Interviewer: How does a binder grip a surface where greasy side chains lie among charged ones, many of them acidic? That is the problem this site on bacterial acyl carrier protein poses for a 63-residue helical minibinder.

The target sequence is MSTSDTVRSILVSKVYVEVPINEMDDDAGLRDDFGVDSLGFVELRAQLEDTFGIEIEDDDFNADNFSTIANIVGYVDRVKNGDAVGAPSTAQNT

The starting binder is PPYYTEKELILFFYEYFKLLKKKLPGYSSKEIRALLQEVQEKNKPSGKLEDMRKSIEEIIKKN

The predicted pose of the binder on its target:
């Protein structure tokens, strides 16, 4: 299963989002459009960690990374590949 | 009430969700969410994280 398919499955089966999987736009808001509440986000974080074998840091558990399915998939794929989200390059701009 | 932001609540619940999974291995994740939801509802009048923490610690001791 793709990362996106797995995230959608978690939202339905573990978070209990009532939106059908085939109607889950990748860019729709988990809170505003899928009705995920605070405990729903807590479950989502735990399930992603268990399912993908990753540790999600508190600083990464934020709206930039968790607002939409696309953001979550991008975050998970970056962490799985060893790329830290927002890790700076050593190049300077000056 | 409440005397916490939503971000504070989410981080609080995340830490205790993980702790309860370890301390209550016979409970499913759904049952642990239900426990935390009950803790939140029980302590809604005070709106304090400390009161929720005390409730969770009592659950751990009981089990």
């Amino acid at each position: 299963m793709s990362t996106s398919d797995t995230v959608r499955s978690i939202l339905v089966s573990k978070v209990y989002v009532e939106v059908p999987i085939n109607e889950m736009d990748d860019d729709a808001g988990l809170r505003d459009d899928f009705g995920v509440d605070s405990l729903g986000f807590v479950e989502l974080r735990a399930q992603l960690e268990d399912t993908f074998g990753i540790e999600i840091e508190d600083d990464d558990f934020n709206a930039d990374n968790f607002s939409t399915i696309a953001n979550i998939v991008g975050y998970v794929d970056r962490v799985k590949n060893g790329d830290a989200v927002g890790a700076p390059s050593t190049a300077q701009n000056t | 009430p409440p005397y916490y932001t939503e971000k504070e609540l989410i981080l609080f619940f995340y830490e205790y969700f993980k702790l309860l999974k370890k301390k209550l291995p016979g409970y499913s994740s759904k049952e642990i969410r239900a426990l935390l939801q009950e803790v939140q509802e029980k302590n809604k009048p005070s709106g304090k994280l400390e009161d929720m923490r005390k409730s969770i610690e009592e659950i751990i001791k009981k089990n």

Designer: It has to cover the greasy parts without stranding polar groups away from water. Every structure here, and every gain, loss or tie, is computed rather than measured.

Interviewer: The first design edits the binder's first helix, F to Y at position 13. That F rests on target L39.

Designer: It is predicted to bind worse, so F stays. No reliable bound arrangement emerges; perhaps the added hydroxyl is poorly accommodated beside a leucine.

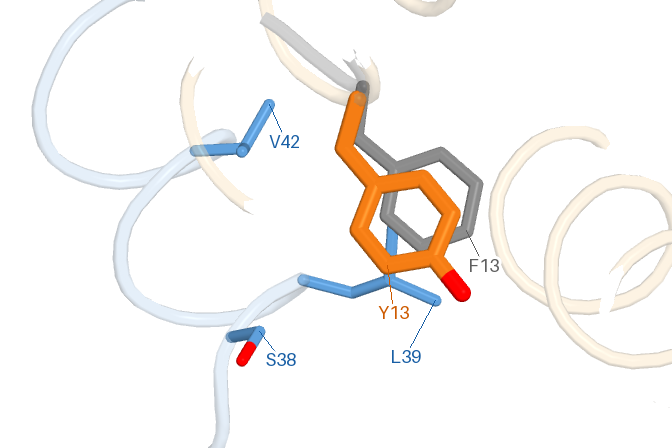
F to Y at position 13 near target S38, L39 and V42, with the old side chain gray, the new one orange and target residues blue. Here and below, any dashes link polar atoms that lie close in one sampled model; the text follows the consensus of the predictions, so the two can differ.

Interviewer: What about I to Q at position 10, which lies against target S38 and F61?

Designer: This design is predicted to bind better and becomes the current lead. Q touches the same residues, so contacts don't explain the gain. Unlike I, it has no branch next to the backbone, which may suit the helix.

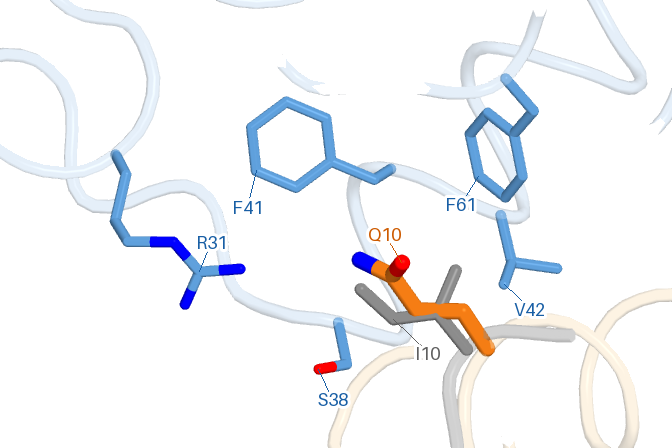
I to Q at position 10, with target S38 and F61.

Interviewer: And Y to W at position 14? Y contacts target V42, R45, A46 and E49, hydrogen bonding to E49.

Designer: Predicted binding is about the same, and Y stays. W covers those residues without the hydrogen bond, and some contacts elsewhere lapse. Its larger ring may offset the losses.

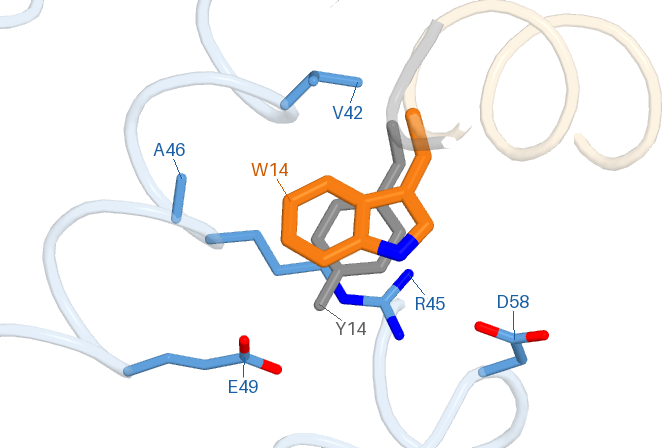
Y to W at position 14, with target V42, R45, A46 and E49.

Interviewer: Take F to L at position 13, where F now touches target L39 and V42.

Designer: With L, the design is predicted to bind better, making it the current lead. Only the L39 contact remains, so a smaller hydrophobic group may simply fit more comfortably.

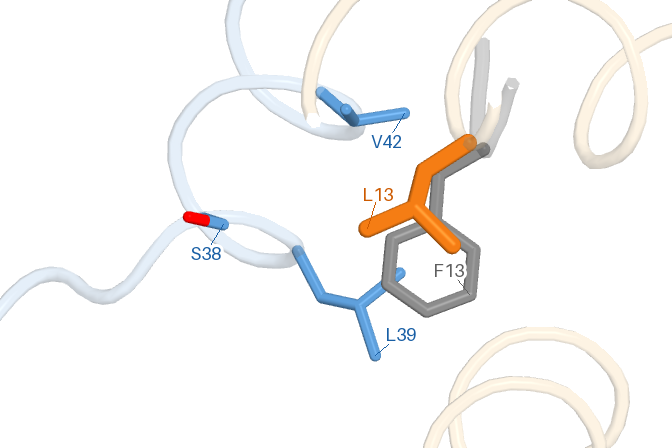
F to L at position 13, with target L39 and V42.

Interviewer: Then L to I at position 13, against that same L39?

Designer: That is predicted to bind far worse, with no dependable placement on the target. L stays. The two are isomers, which points to shape: I branches close to the backbone and may crowd the interface.

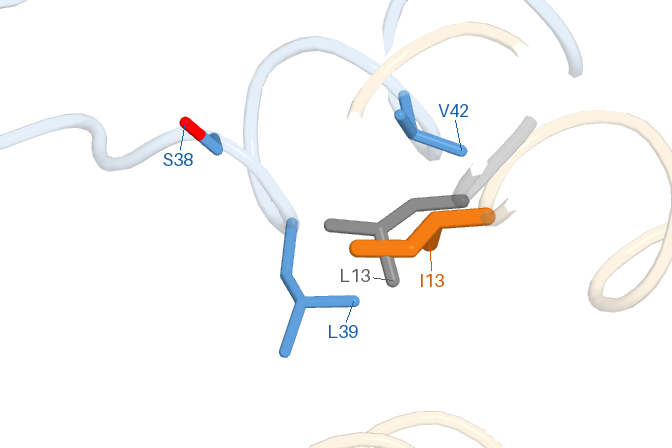
L to I at position 13, with target S38, L39 and V42.

Interviewer: How does F to Y at position 17 fare? This first-helix ring lies across target V42, E43 and A46.

Designer: It is predicted to bind better and joins the current lead. Y keeps those contacts and hydrogen bonds to E43, which plausibly outweighs a lost salt bridge between binder K21 and target D50.

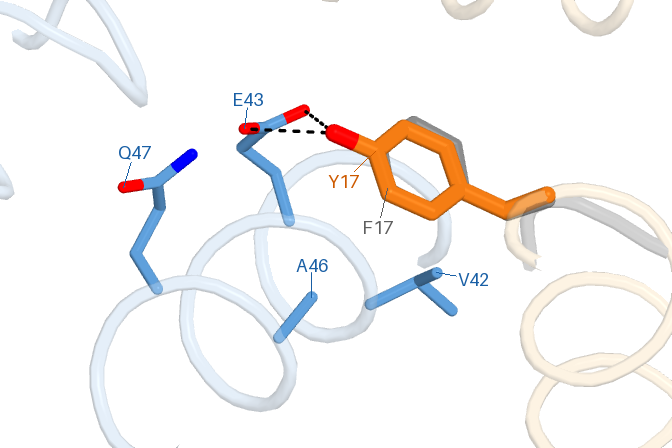
F to Y at position 17, with target V42, E43 and A46.

Interviewer: What of Y to Q at position 14, replacing the ring against target V42, R45, A46 and E49?

Designer: The design is predicted to bind far worse, so Y remains. Q reaches only V42 and R45, and binder K18 loses its salt bridge to target E49. New contacts from binder L9 and L13 to target S38 apparently cannot replace a broad ring.

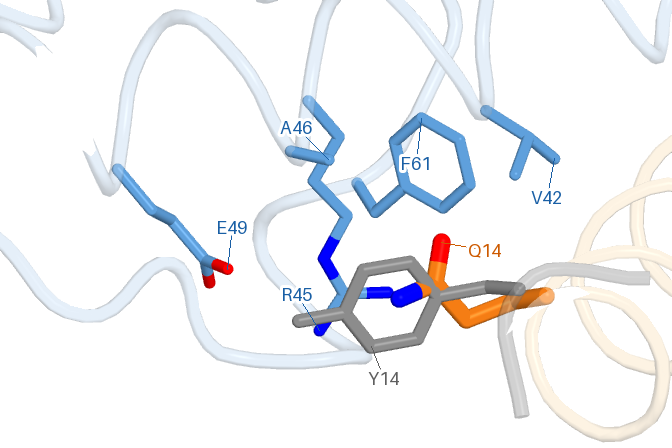
Y to Q at position 14, with target V42, R45, A46 and E49.

Interviewer: One design combines Y to E at position 14, R to K at position 33 and L to W at position 36. Y14 sits as before. In the second helix, R33 hydrogen bonds to the backbone of target K14 and V15 and touches V15 and L39, while binder L36 also meets L39.

Designer: Together they are predicted to bind far worse, and none is kept. No trustworthy complex appears. E could repel target E49 and W could be too bulky, but their effects can't be separated.

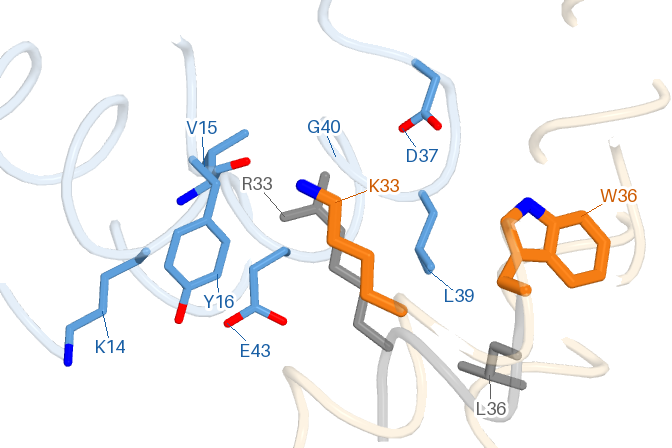
R to K at position 33 and L to W at position 36, with target K14, V15 and L39.

Interviewer: And E to A at position 6? In the first helix, E forms a salt bridge with target R31 and a hydrogen bond to S38.

Designer: The A version is predicted to bind far worse, and E stays. A makes no lasting contact, and binder R33 stops nestling against target V15. The carboxylate probably anchors this end of the helix.

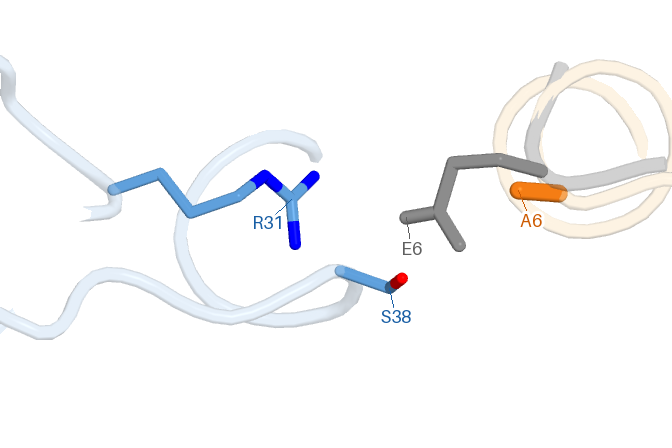
E to A at position 6, with target R31 and S38.

Interviewer: What happens with L to A at position 11, where L leans on target D58?

Designer: It is predicted to bind far worse, so L is retained. A has no stable contact, suggesting that L's reach matters even against an acidic residue. Binder E15 no longer sits near the like charge of D58, but that doesn't rescue it.

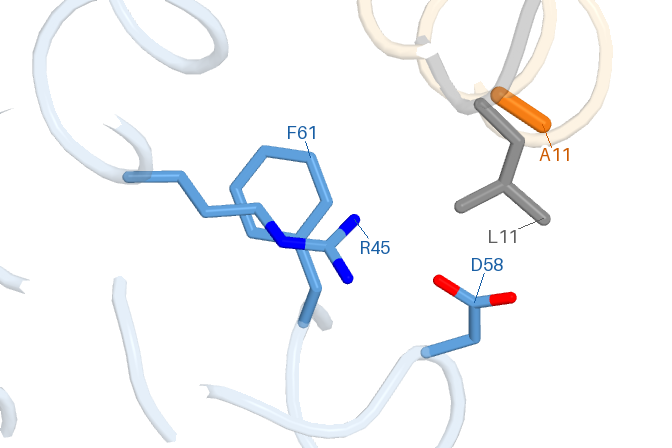
L to A at position 11, with target R45, D58 and F61.

Interviewer: Consider Q to L at position 10, R to K at position 33 and Q to Y at position 37. On the target, the old residues respectively touch S38 and F61; K14, V15 and L39; and L39.

Designer: This design is predicted to bind about equally well, leaving the current lead unchanged. L keeps Q's partners. K trades the backbone bonds and V15 contact for a salt bridge with target E43, Y hydrogen bonds to target D37, and both touch L39. Gains and losses may cancel.

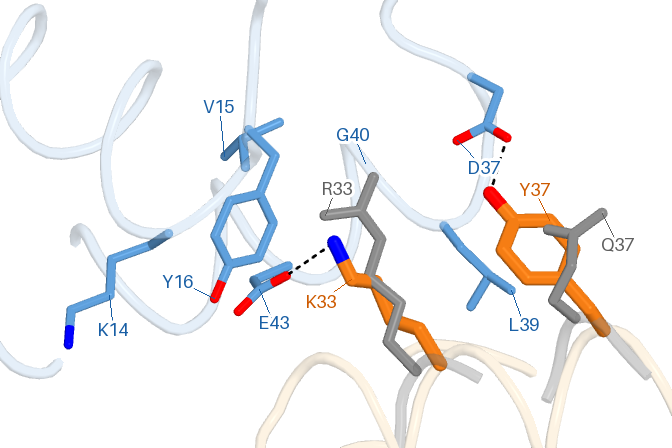
R to K at position 33 and Q to Y at position 37, with target D37, L39 and E43.

Interviewer: How about K to V at position 30, in the second helix against target Y16?

Designer: Predicted binding hardly moves, and K stays. V also touches Y16, suggesting that this contact needs no charge.

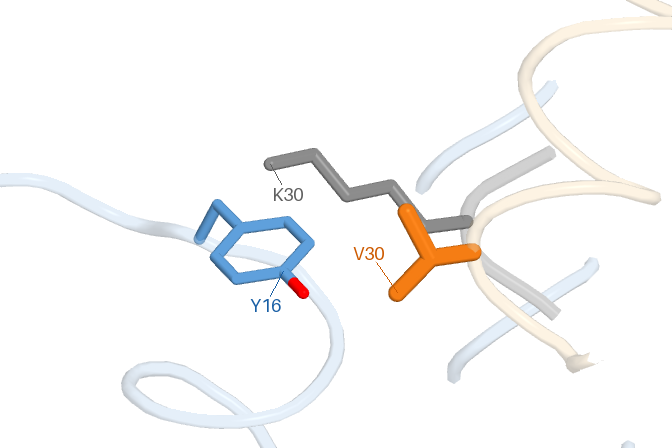
K to V at position 30, with target Y16.

Interviewer: And K to V at position 7, where K only grazes target D58 and F61?

Designer: That design is predicted to bind worse and is dropped. V has no persistent contact, though binder L9 and L13 now reach target S38. K may offer useful positive charge near the acidic surface, or favor the helix.

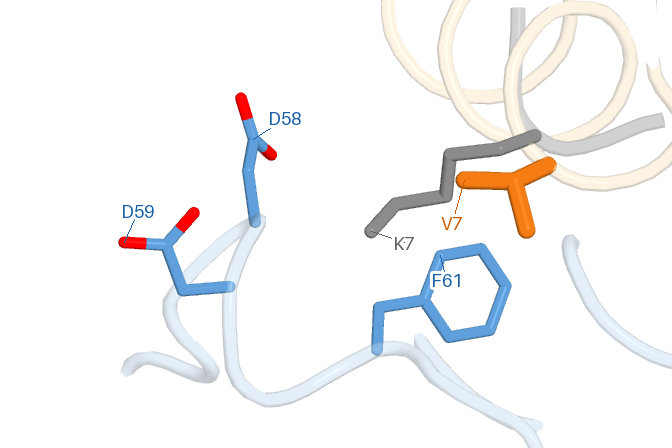
K to V at position 7, with target D58, D59 and F61.

Interviewer: What does Q to I at position 10 do, restoring the original beside target S38 and F61?

Designer: It is predicted to bind worse, so Q stays. The partners are again unchanged, consistent with a cost for branching near the backbone.

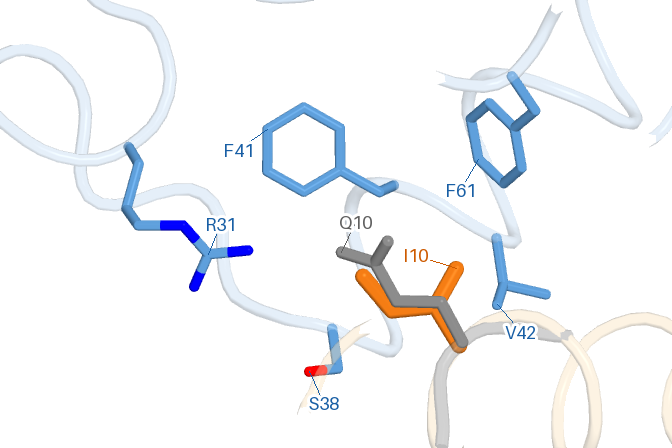
Q to I at position 10, with target S38 and F61.

Interviewer: Now take Q to L at position 10, S to D at position 55 and K to N at position 62. Q meets target S38 and F61; the others, in the third helix, have no regular target contact.

Designer: The combination is predicted to bind better and becomes the current lead. L touches the same pair, while D and N remain off the interface. L may suit F61, but it also appears in the earlier neutral combination, and no edit can be credited alone.

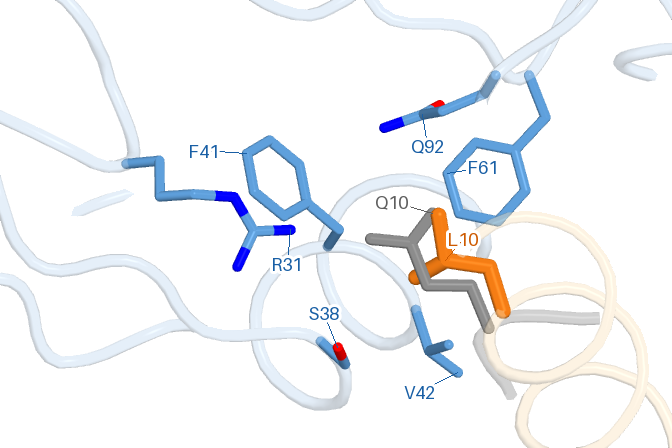
Q to L at position 10, with target S38 and F61.

Interviewer: What about L to Y at position 10, R to P at position 33 and L to V at position 36? L10 touches target S38 and F61, R33 holds target K14, V15 and L39, and L36 meets target L39.

Designer: This is predicted to bind far worse and is discarded. No convincing bound structure results. P cannot make R's hydrogen bonds and may disrupt the helix, though either other edit could contribute.

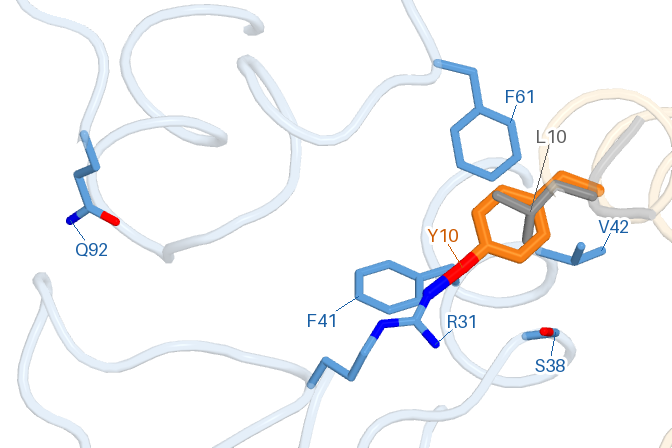
L to Y at position 10, with target S38, F41 and F61.

Interviewer: Which design is best overall?

Designer: The current lead, predicted to bind far better than the start, with a confidently modelled interface. It carries I to L at position 10, F to L at position 13, F to Y at position 17, S to D at position 55 and K to N at position 62.

Its sequence is PPYYTEKELLLFLYEYYKLLKKKLPGYSSKEIRALLQEVQEKNKPSGKLEDMRKDIEEIIKNN

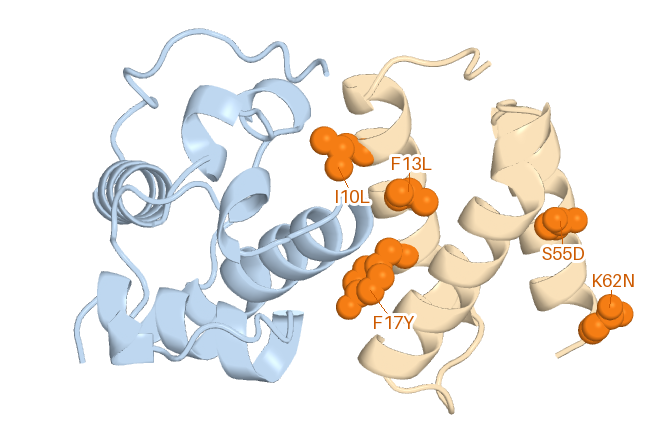
The final complex, with the target pale blue, the binder pale orange and side chains that differ from the start as orange spheres.

Interviewer: So what does this target want from a binder?

Designer: The predictions favor a first helix mixing hydrophobic contact with polar anchors. That means acidic E6 for target R31 and S38, L10 against target F61, L11 reaching target D58, and L13 on target L39. Position 14 favors a broad aromatic, Y or W, and position 17 a ring with a hydroxyl for target E43. The second helix covers target L39 with R33, L36 and Q37, whose separate contributions are unresolved, while position 30 accepts K or V.

They disfavor I at 10 or 13, Y at 13, Q at 14, V at 7, and trimming 6 or 11 to A.